# A minibinder against an inorganic diphosphatase from Mesorhizobium

The target is an inorganic diphosphatase from Mesorhizobium, an enzyme that splits pyrophosphate into two phosphates. The binder is a 63-residue minibinder. Every structure and every binding effect described here comes from computation; none has been measured.

Target: MPNFLKLPATTKGLIRVIIETPRGATAKLAFDPETQMFGYVRPLPVGMMYPYDWGFIPSTLGEDGDPLDGLVIHQAATAPGVVIKCNLLGALRVKQKDEGGEVLRNDRYVFCPHREDAPDELVAADYVREDLRREIEQFFASSVLGTGKTIKFKGWQNAAEARKAIKKGMNAFSARR

Starting design: MSDDDSADPAAQARRLIALARRYMSPEEAKAIEDRLWYYVDNVDTDVTNEVLRATRREVRRRM

In silico complex, binder last:
């Protein structure tokens, strides 16, 4: 049986994202490492839905003790537990304070699916377009309404900067074992 | 397109592999491909960037 947390994070430069909450979902779903199952967490604020598939990068460790997280930009929805091999587009830098907690770095990585059937010259650009940036910021700012969390955006990283940060998360995961 | 040394290492590797396949023997191109994916996947970015620069010079000499 595969252990989702320990799948290799990368393969030939692609990054695996394990989907927790699919595009269009009105509730947050999350992987529970103790049960190895995807479970219900909470509804989103009324009228909101995930604009894209949301998941985590296996074999990574963030400052908050969870794997690094990201959005997979495509026009489809998948399902909890689906693994998508992705090209990296960038990251939204985030500082987040949970109720009563510390301010921690909790960046939102941004991906698009790698398509085996696409010619190499059609590989997606390694950046997040400006209109997409505003959409992503608006979603995450709205998603914390009423949760007691505060979120502050610290700007965008390009794909190279984001990859360096992901490798740091991979190293932190390996060192913790 | 993105020939910038500051571009994502995976994107740089893809471009170099495509060039190697075009200008070098299949055996040489395979060796470059295996080398670059090993570094991109397993090695720190600073070291990987050094290997990418050296490999770019290697491929350019064949063009």
């Amino acid at each position: 049986m595969p252990n989702f947390l320990k799948l290799p994070a990368t393969t030939k430069g692609l990054i695996r994202v394990i989907i927790e909450t699919p595009r269009g979902a009105t509730a947050k779903l999350a992987f529970d490492p103790e049960t190895q199952m995807f479970g219900y967490v909470r509804p989103l604020p009324v009228g909101m839905m995930y604009p894209y598939d949301w998941g985590f990068i296996p074999s990574t460790l963030g400052e908050d003790g969870d794997p690094l997280d990201g959005l997979v930009i495509h026009q489809a929805a998948t399902a909890p537990g689906v693994v998508i091999k992705c090209n990296l587009l960038g990251a939204l830098r985030v500082k987040q304070k949970d109720e009563g907690g510390e301010v921690l770095r909790n960046d939102r990585y941004v991906f698009c699916p790698h398509r085996e059937d696409a010619p190499d010259e059609l590989v997606a650009a390694d950046y997040v377009r400006e209109d997409l940036r505003r959409e992503i910021e608006q979603f995450f700012a709205s998603s914390v309404l009423g949760t007691g969390k505060t979120i502050k955006f610290k700007g965008w990283q390009n794909a190279a900067e984001a990859r360096k940060a992901i490798k740091k998360g991979m190293n932190a995961f390996s060192a913790r074992r | 397109m993105s020939d910038d040394d500051s571009a994502d290492p995976a994107a740089q590797a893809r471009r170099l592999i495509a060039l190697a396949r075009r200008y070098m023997s299949p055996e040489e191109a395979k060796a470059i491909e295996d080398r670059l994916w090993y570094y991109v996947d397993n090695v720190d970015t600073d070291v990987t960037n050094e290997v990418l620069r050296a490999t770019r010079r290697e491929v350019r000499r064949r063009m």

In its modelled pose, the starting design meets the target in two neighboring areas. Near the binder's N-terminus, Asp8 forms a salt bridge with target Arg163 and packs against target Ala159. Pro9 sits on target Ala160 and Arg163, and Ala10 lies against target Gly13.

The second area centers on helix 2. Trp37 covers target Lys12 and Gly13. The Asp41 side chain hydrogen-bonds to target Thr10 and to the backbone of target Lys12 and Gly13. The backbones of Val40 and Val43 both hydrogen-bond to target Lys167. The target surface is therefore rich in positive charge, with a small, tight loop at residues 10 to 14.

Mutations are tried in sets, each on the running best, which at first is the starting design.

## A7R/D41Q

Ala7, in the N-terminal loop, only grazes target Ala160. Asp41, on helix 2, holds the target's Thr10–Gly13 loop through side-chain hydrogen bonds and packing. The mutations make the first residue long and positive and the second neutral.

Carrying A7R/D41Q, the binder is predicted to bind far worse than the running best, which stays in place. The model gives no reliable placement, so there are no new contacts to read. Losing the negative charge beside Lys12 may contribute, though Arg7 could also be at fault.

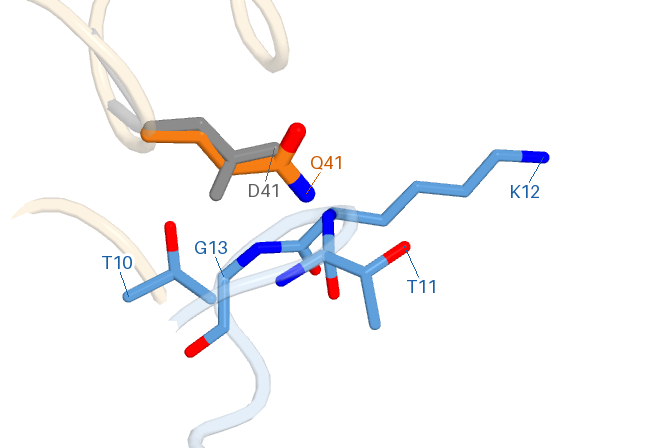
D41Q laid onto the earlier design's pose, with the old side chain gray, the new one orange, and target Thr10, Thr11, Lys12 and Gly13 blue. Only one of the repeated predictions is pictured each time, with dashes for its possible hydrogen bonds; the text follows the consensus of the predictions, so the two can differ.

## D8M/D41Y/T45E

Asp8 makes the salt bridge to target Arg163, and Asp41 grips the Thr10–Gly13 loop. Thr45, at helix 3, lightly touches target Lys164 and Lys167.

Quick pass on D8M/D41Y/T45E: it is predicted to hurt binding badly, and the running best is unchanged. The modelled complex loses its defined pose. Methionine cannot replace the charge that Asp8 offers Arg163, a likely part of the problem, but the set doesn't separate the three mutations.

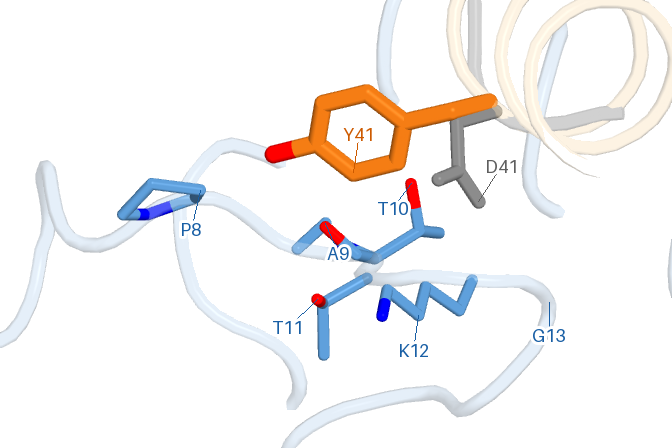
D41Y laid onto the earlier design's pose, near target Thr10, Thr11, Lys12 and Gly13.

## A7G/A10I/W37F

Ala7 makes its slight contact with target Ala160. Ala10, on helix 1, packs on target Gly13, and Trp37 covers Lys12 and Gly13 from helix 2.

After A7G/A10I/W37F, the binder is predicted to hold on to the target far more loosely than the running best does, so the set is dropped. No dependable pose remains. Phenylalanine keeps an aromatic ring but is smaller than tryptophan, so reduced cover over the loop is one possible reason.

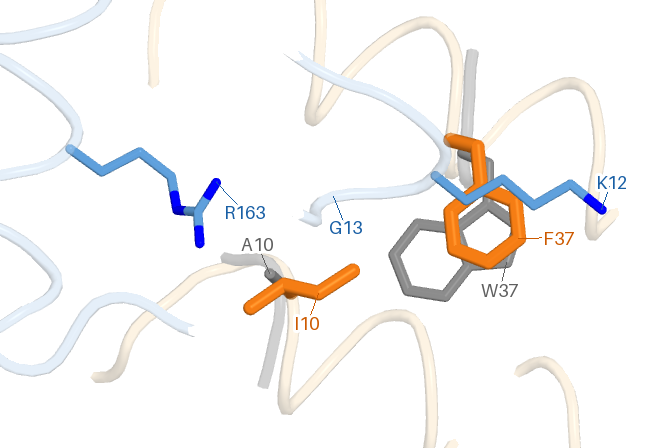
A10I and W37F, with target Lys12, Gly13 and Arg163.

## S6G/A11V/R57E

Ser6, in the N-terminal loop, brushes target Ala160, and Ala11, on helix 1, brushes target Asp126. Arg57, on helix 3, has no steady contact with the target.

The thing to know about S6G/A11V/R57E is that it is predicted to strengthen the interaction with the target. It becomes the running best. Gly6 and Val11 keep the same slight contacts, and Glu57 still makes none that lasts. The contacts don't explain the gain, and no single mutation can claim it.

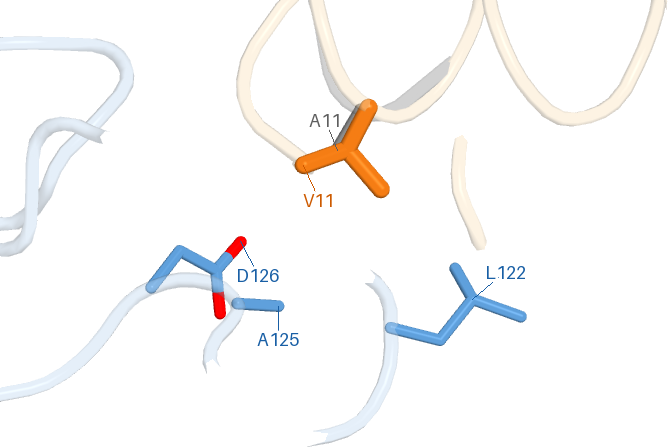
A11V, with target Leu122, Ala125 and Asp126.

## D8H/A10G/R15K

Asp8 again supplies the salt bridge to target Arg163, and Ala10 the packing on target Gly13. Arg15, on helix 1, has no steady target contact.

Carrying D8H/A10G/R15K, the binder is predicted to bind far worse than the running best, which is kept. The pose becomes unreliable. Histidine lacks the negative charge that pairs with Arg163, a plausible cause, but A10G changes the interface too.

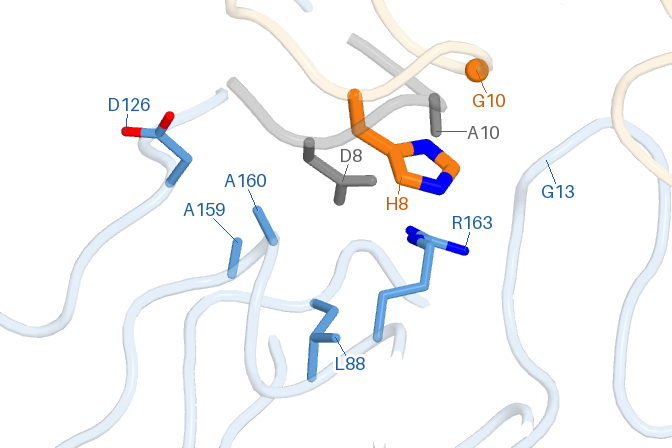
D8H and A10G, with target Gly13, Ala159, Ala160 and Arg163 among the residues drawn.

## A10Q/D41Y/T45N

Ala10 packs on target Gly13, Asp41 bonds to the Thr10–Gly13 loop, and Thr45 skims target Lys164 and Lys167. All three become larger, and Asp41 also loses its charge.

Quick pass on A10Q/D41Y/T45N: it is predicted to be strongly harmful to binding, and it goes no further. The model cannot place the binder with confidence. A bulky, neutral tyrosine is a poor stand-in for a small acid, which may matter here, as it may have in the earlier set with D41Y.

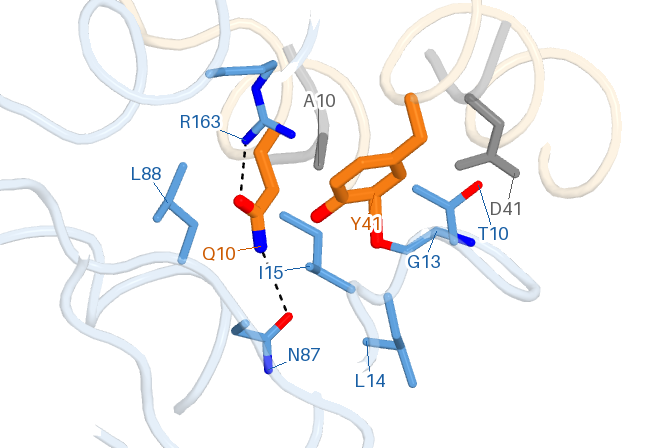
D41Y and A10Q, with target Thr10, Gly13, Leu14 and Arg163 among the residues drawn.

## R15Q/V40I

Arg15 has no steady target contact. Val40, on helix 2, hydrogen-bonds to target Lys167 through its backbone, so its side chain is not what makes that bond.

After R15Q/V40I, the binder is predicted to hold on to the target more loosely than the running best does, and the running best stands. Ile40 keeps the backbone hydrogen bond to Lys167, and Gln15 still lacks a steady contact. Nothing in the contacts accounts for the loss.

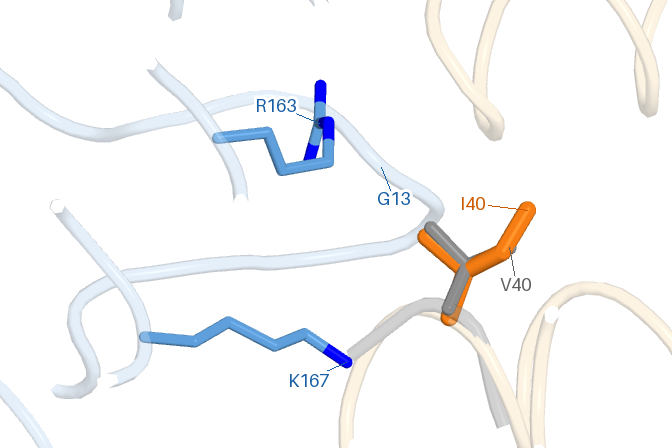
V40I, with target Gly13, Arg163 and Lys167.

## A10L/R14A

Ala10 packs on target Gly13. Arg14, one turn along helix 1, lightly touches target Lys12, Leu14 and Asn87.

The thing to know about A10L/R14A is that it is predicted to weaken the interaction with the target severely. The set is set aside, its pose no longer defined. Leucine may be too large for the space Ala10 fills beside Gly13, although the loss of Arg14 could also contribute.

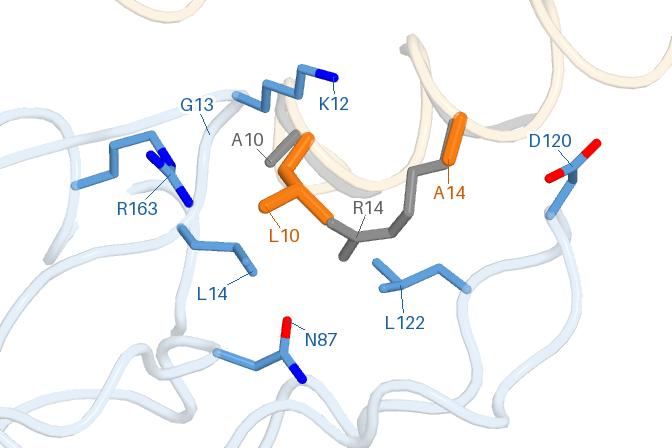
A10L and R14A, with target Lys12, Gly13, Leu14 and Asn87 among the residues drawn.

## D8N/P9G/D41E

Asp8 pairs with target Arg163, Pro9 packs on target Ala160 and Arg163, and Asp41 anchors the Thr10–Gly13 loop. D41E is the gentlest swap yet at that position: the charge stays and the side chain grows longer.

Carrying D8N/P9G/D41E, the binder is predicted to bind far worse than the running best, which remains the parent. No trustworthy pose survives. Asparagine is close to aspartate in size but neutral, so the lost charge opposite Arg163 is a reasonable suspect. Whether Glu41 alone would be tolerated is left open.

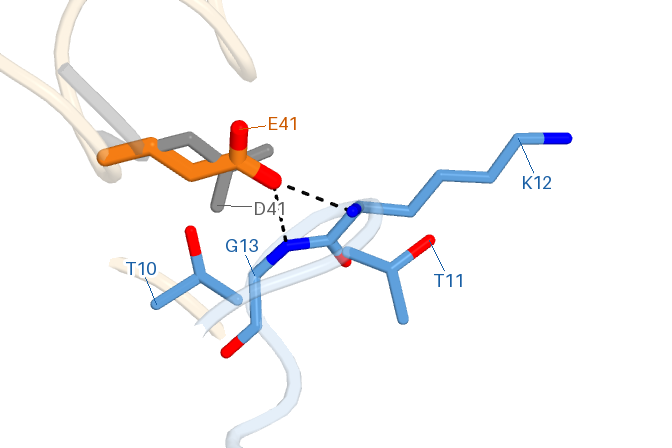
D41E, with target Thr10, Thr11, Lys12 and Gly13.

## D8W/A10W/T45K

Asp8 and Ala10 hold their places against target Arg163 and Gly13, and Thr45 lies lightly by target Lys164 and Lys167. The mutations bring in two large aromatics and a positive charge.

Quick pass on D8W/A10W/T45K: it is predicted to damage binding heavily, and the running best is retained. The computed complex has no settled arrangement. Lys45 would put a positive charge near two target lysines, where repulsion is expected, but the tryptophans are just as open to suspicion.

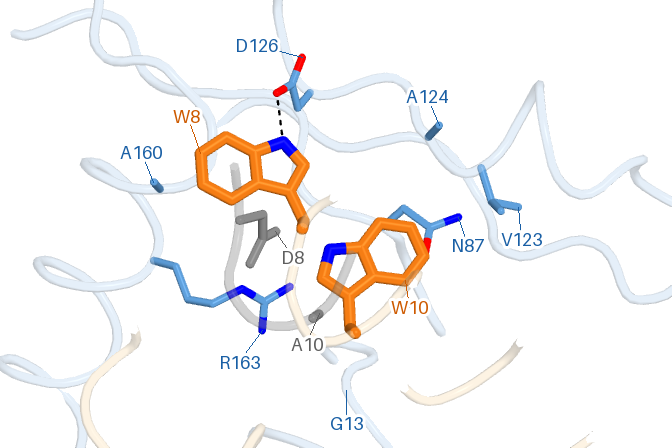
D8W and A10W, with target Gly13, Asp126, Ala160 and Arg163 among the residues drawn.

## G6T/Y39M/T48N

Gly6 brushes target Ala160. Tyr39, on helix 2, makes a backbone hydrogen bond to target Lys167, and Thr48, on helix 3, touches that same lysine lightly.

After G6T/Y39M/T48N, the binder is predicted to hold on to the target more loosely than the running best does. It is not adopted. Asn48 gains a hydrogen bond to Lys167, but Met39 loses its backbone bond there and keeps only a slight touch. Pro9 also loses its packing on Arg163, and Asp41 its packing on Thr10. The new polar contact probably doesn't repay those losses.

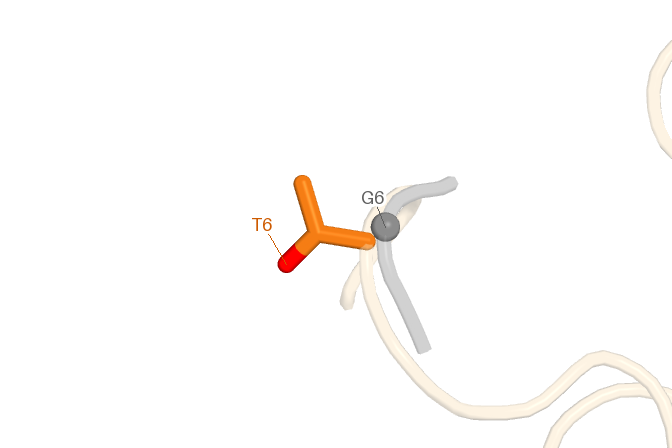
G6T, with no target residue close enough to be drawn.

## A7S/D8A

Ala7 lightly touches target Asp126 and Ala160. Asp8 makes the salt bridge to target Arg163 and packs on Ala159.

The thing to know about A7S/D8A is that it is predicted to weaken the interaction with the target greatly, so the running best carries on. The pose is lost. With A7S such a small change, removing the charged Asp8 side chain is the likelier cause, though the pair doesn't prove it.

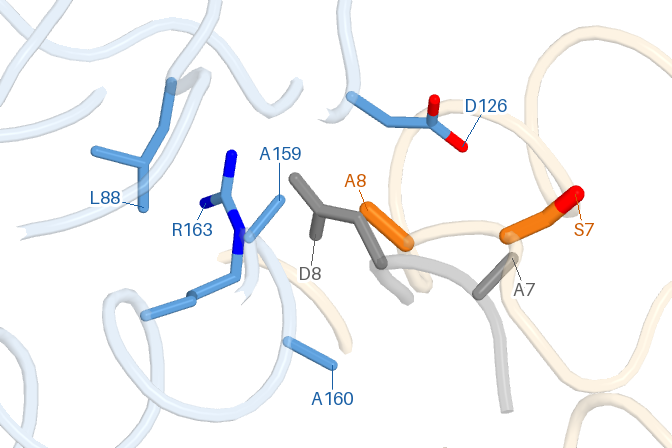
D8A and A7S, with target Asp126, Ala159, Ala160 and Arg163 among the residues drawn.

## W37S/V40D

Trp37 packs on target Lys12 and Gly13, and the Val40 backbone hydrogen-bonds to target Lys167. Both mutations put a smaller or more polar side chain on helix 2.

Carrying W37S/V40D, the binder is predicted to bind far worse than the running best, and it is discarded. The model finds no firm placement. Serine has none of tryptophan's broad aromatic surface, which probably strips cover from the loop, while the share due to V40D is unknown.

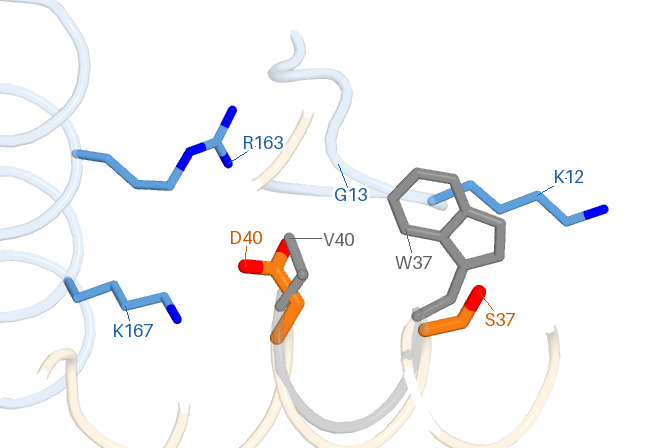
V40D and W37S laid onto the earlier design's pose, with target Lys12, Gly13, Arg163 and Lys167.

## D8Q/R14Y/D41A

Asp8 and Asp41 are the acids facing target Arg163 and the Thr10–Gly13 loop. Arg14 lightly touches target Lys12, Leu14 and Asn87.

Quick pass on D8Q/R14Y/D41A: it is predicted to hurt binding very much, and the parent is unchanged. No credible pose is left. Both acids are gone at once, so the binder probably loses much of its charge match to a positive surface.

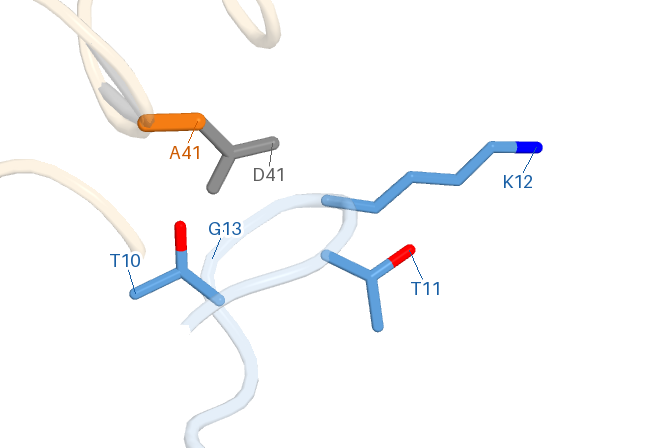
D41A laid onto the earlier design's pose, with target Thr10, Thr11, Lys12 and Gly13.

## P9I/T45V

Pro9, at the start of helix 1, packs on target Ala160 and Arg163. Thr45 barely reaches target Lys164 and Lys167.

After P9I/T45V, the binder is predicted to hold on to the target more tightly than the running best does, and it takes over that role. Ile9 keeps its packing on Arg163 but gives up Ala160. Val45 now packs properly on both lysines, perhaps because its nonpolar side chain suits their long carbon chains. The two mutations are not separated.

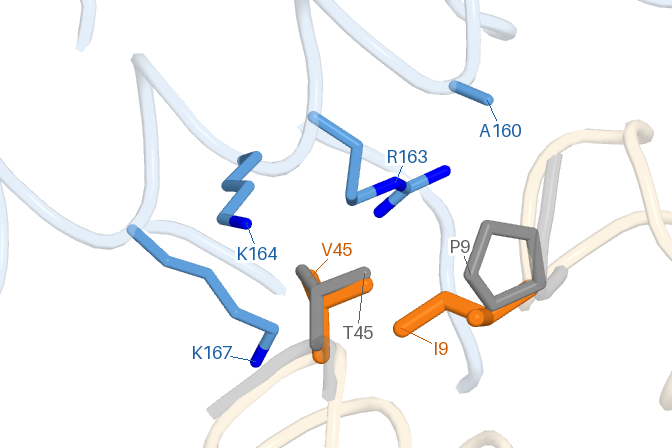
T45V and P9I, with target Ala160, Arg163, Lys164 and Lys167.

## A7E/E33N/Y39P

Ala7 grazes target Ala160, Glu33 grazes target Lys12, and Tyr39 grazes target Lys167. Glu33 and Tyr39 both sit on helix 2.

The thing to know about A7E/E33N/Y39P is that it is predicted to weaken the interaction with the target drastically. The running best is kept, as this design has no dependable pose. Proline tends to break helices, so Pro39 may disturb the helix that carries Trp37 and Asp41.

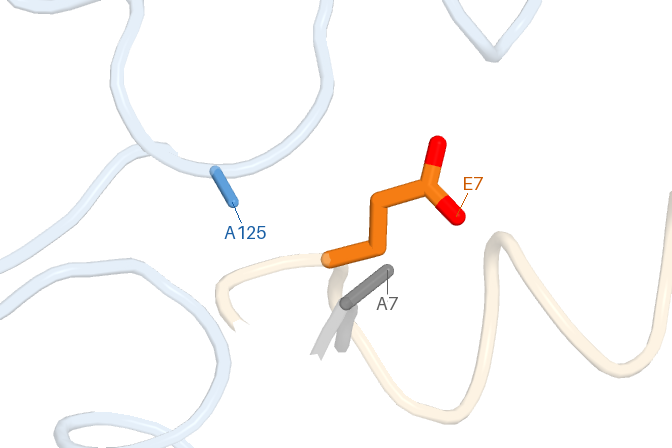
A7E laid onto the earlier design's pose, with target Ala125.

## A7I/R14G/V45A

Ala7 has its slight contact with target Ala160. Arg14 now packs on target Asp120, its opposite in charge, and Val45 packs on target Lys164 and Lys167.

Carrying A7I/R14G/V45A, the binder is predicted to bind far worse than the running best, which is not replaced. Here the contacts can still be read. Ile7 lightly touches Asp126 as well as Ala160, and Gly6 gains a backbone hydrogen bond with Ala160. But Gly14 has no steady contact, and the smaller Ala45 packs only on Lys164. The lost side-chain packing probably outweighs the gains.

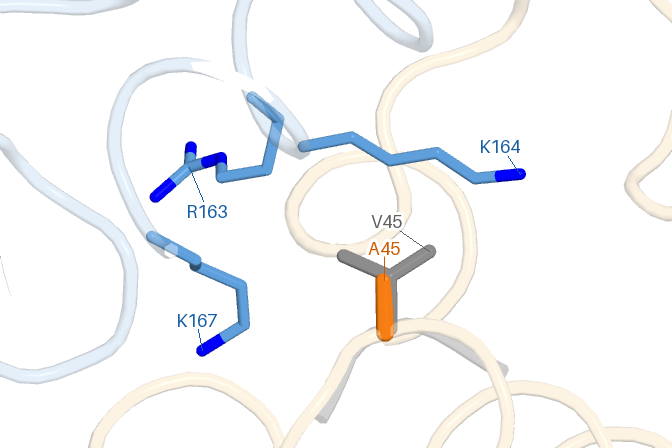
V45A, with target Arg163, Lys164 and Lys167.

## The overall best design

The best design is the starting design carrying S6G/P9I/A11V/T45V/R57E. It is predicted to bind far better than the start, with a confidently modelled interface. It keeps the original Asp8, Ala10, Trp37 and Asp41 contacts, and Asp46 forms a salt bridge with target Lys164.

Final design: MSDDDGADIAVQARRLIALARRYMSPEEAKAIEDRLWYYVDNVDVDVTNEVLRATREEVRRRM

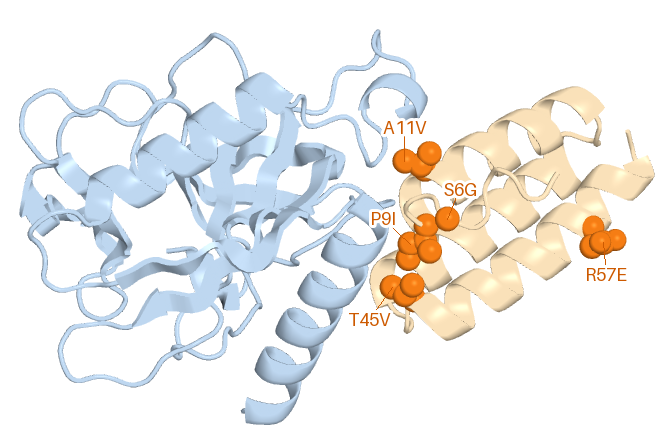
The whole final complex, with the target pale blue, the binder pale orange, and the side chains that differ from the start shown as orange spheres.

## What this target wants from a binder

The predictions favor keeping an acid at position 8, facing target Arg163. Every replacement there is neutral or at best weakly basic, and every set containing one fares far worse. Position 41 also favors aspartate, which bonds to the Thr10–Gly13 loop. Even a set with glutamate fails there, so charge alone may not be enough. Both lessons keep some doubt, because neither position is ever changed alone.

Position 10 favors alanine against Gly13: larger side chains and glycine all appear in failing sets. Position 37 favors tryptophan's broad aromatic surface over Lys12 and Gly13. At position 40, the backbone makes the bond to Lys167, yet neither isoleucine nor aspartate appears in a set that helps.

Beside Lys164 and Lys167, position 45 seems to suit a compact, nonpolar valine. Alanine covers less, and sets with polar or charged residues there do badly. Isoleucine is acceptable at position 9, at least alongside that valine. Arginine at position 14 is worth keeping near Asp120.

The things to avoid are losing the acids that face this positive surface, crowding the space by Gly13, trimming the tryptophan, and placing proline within helix 2.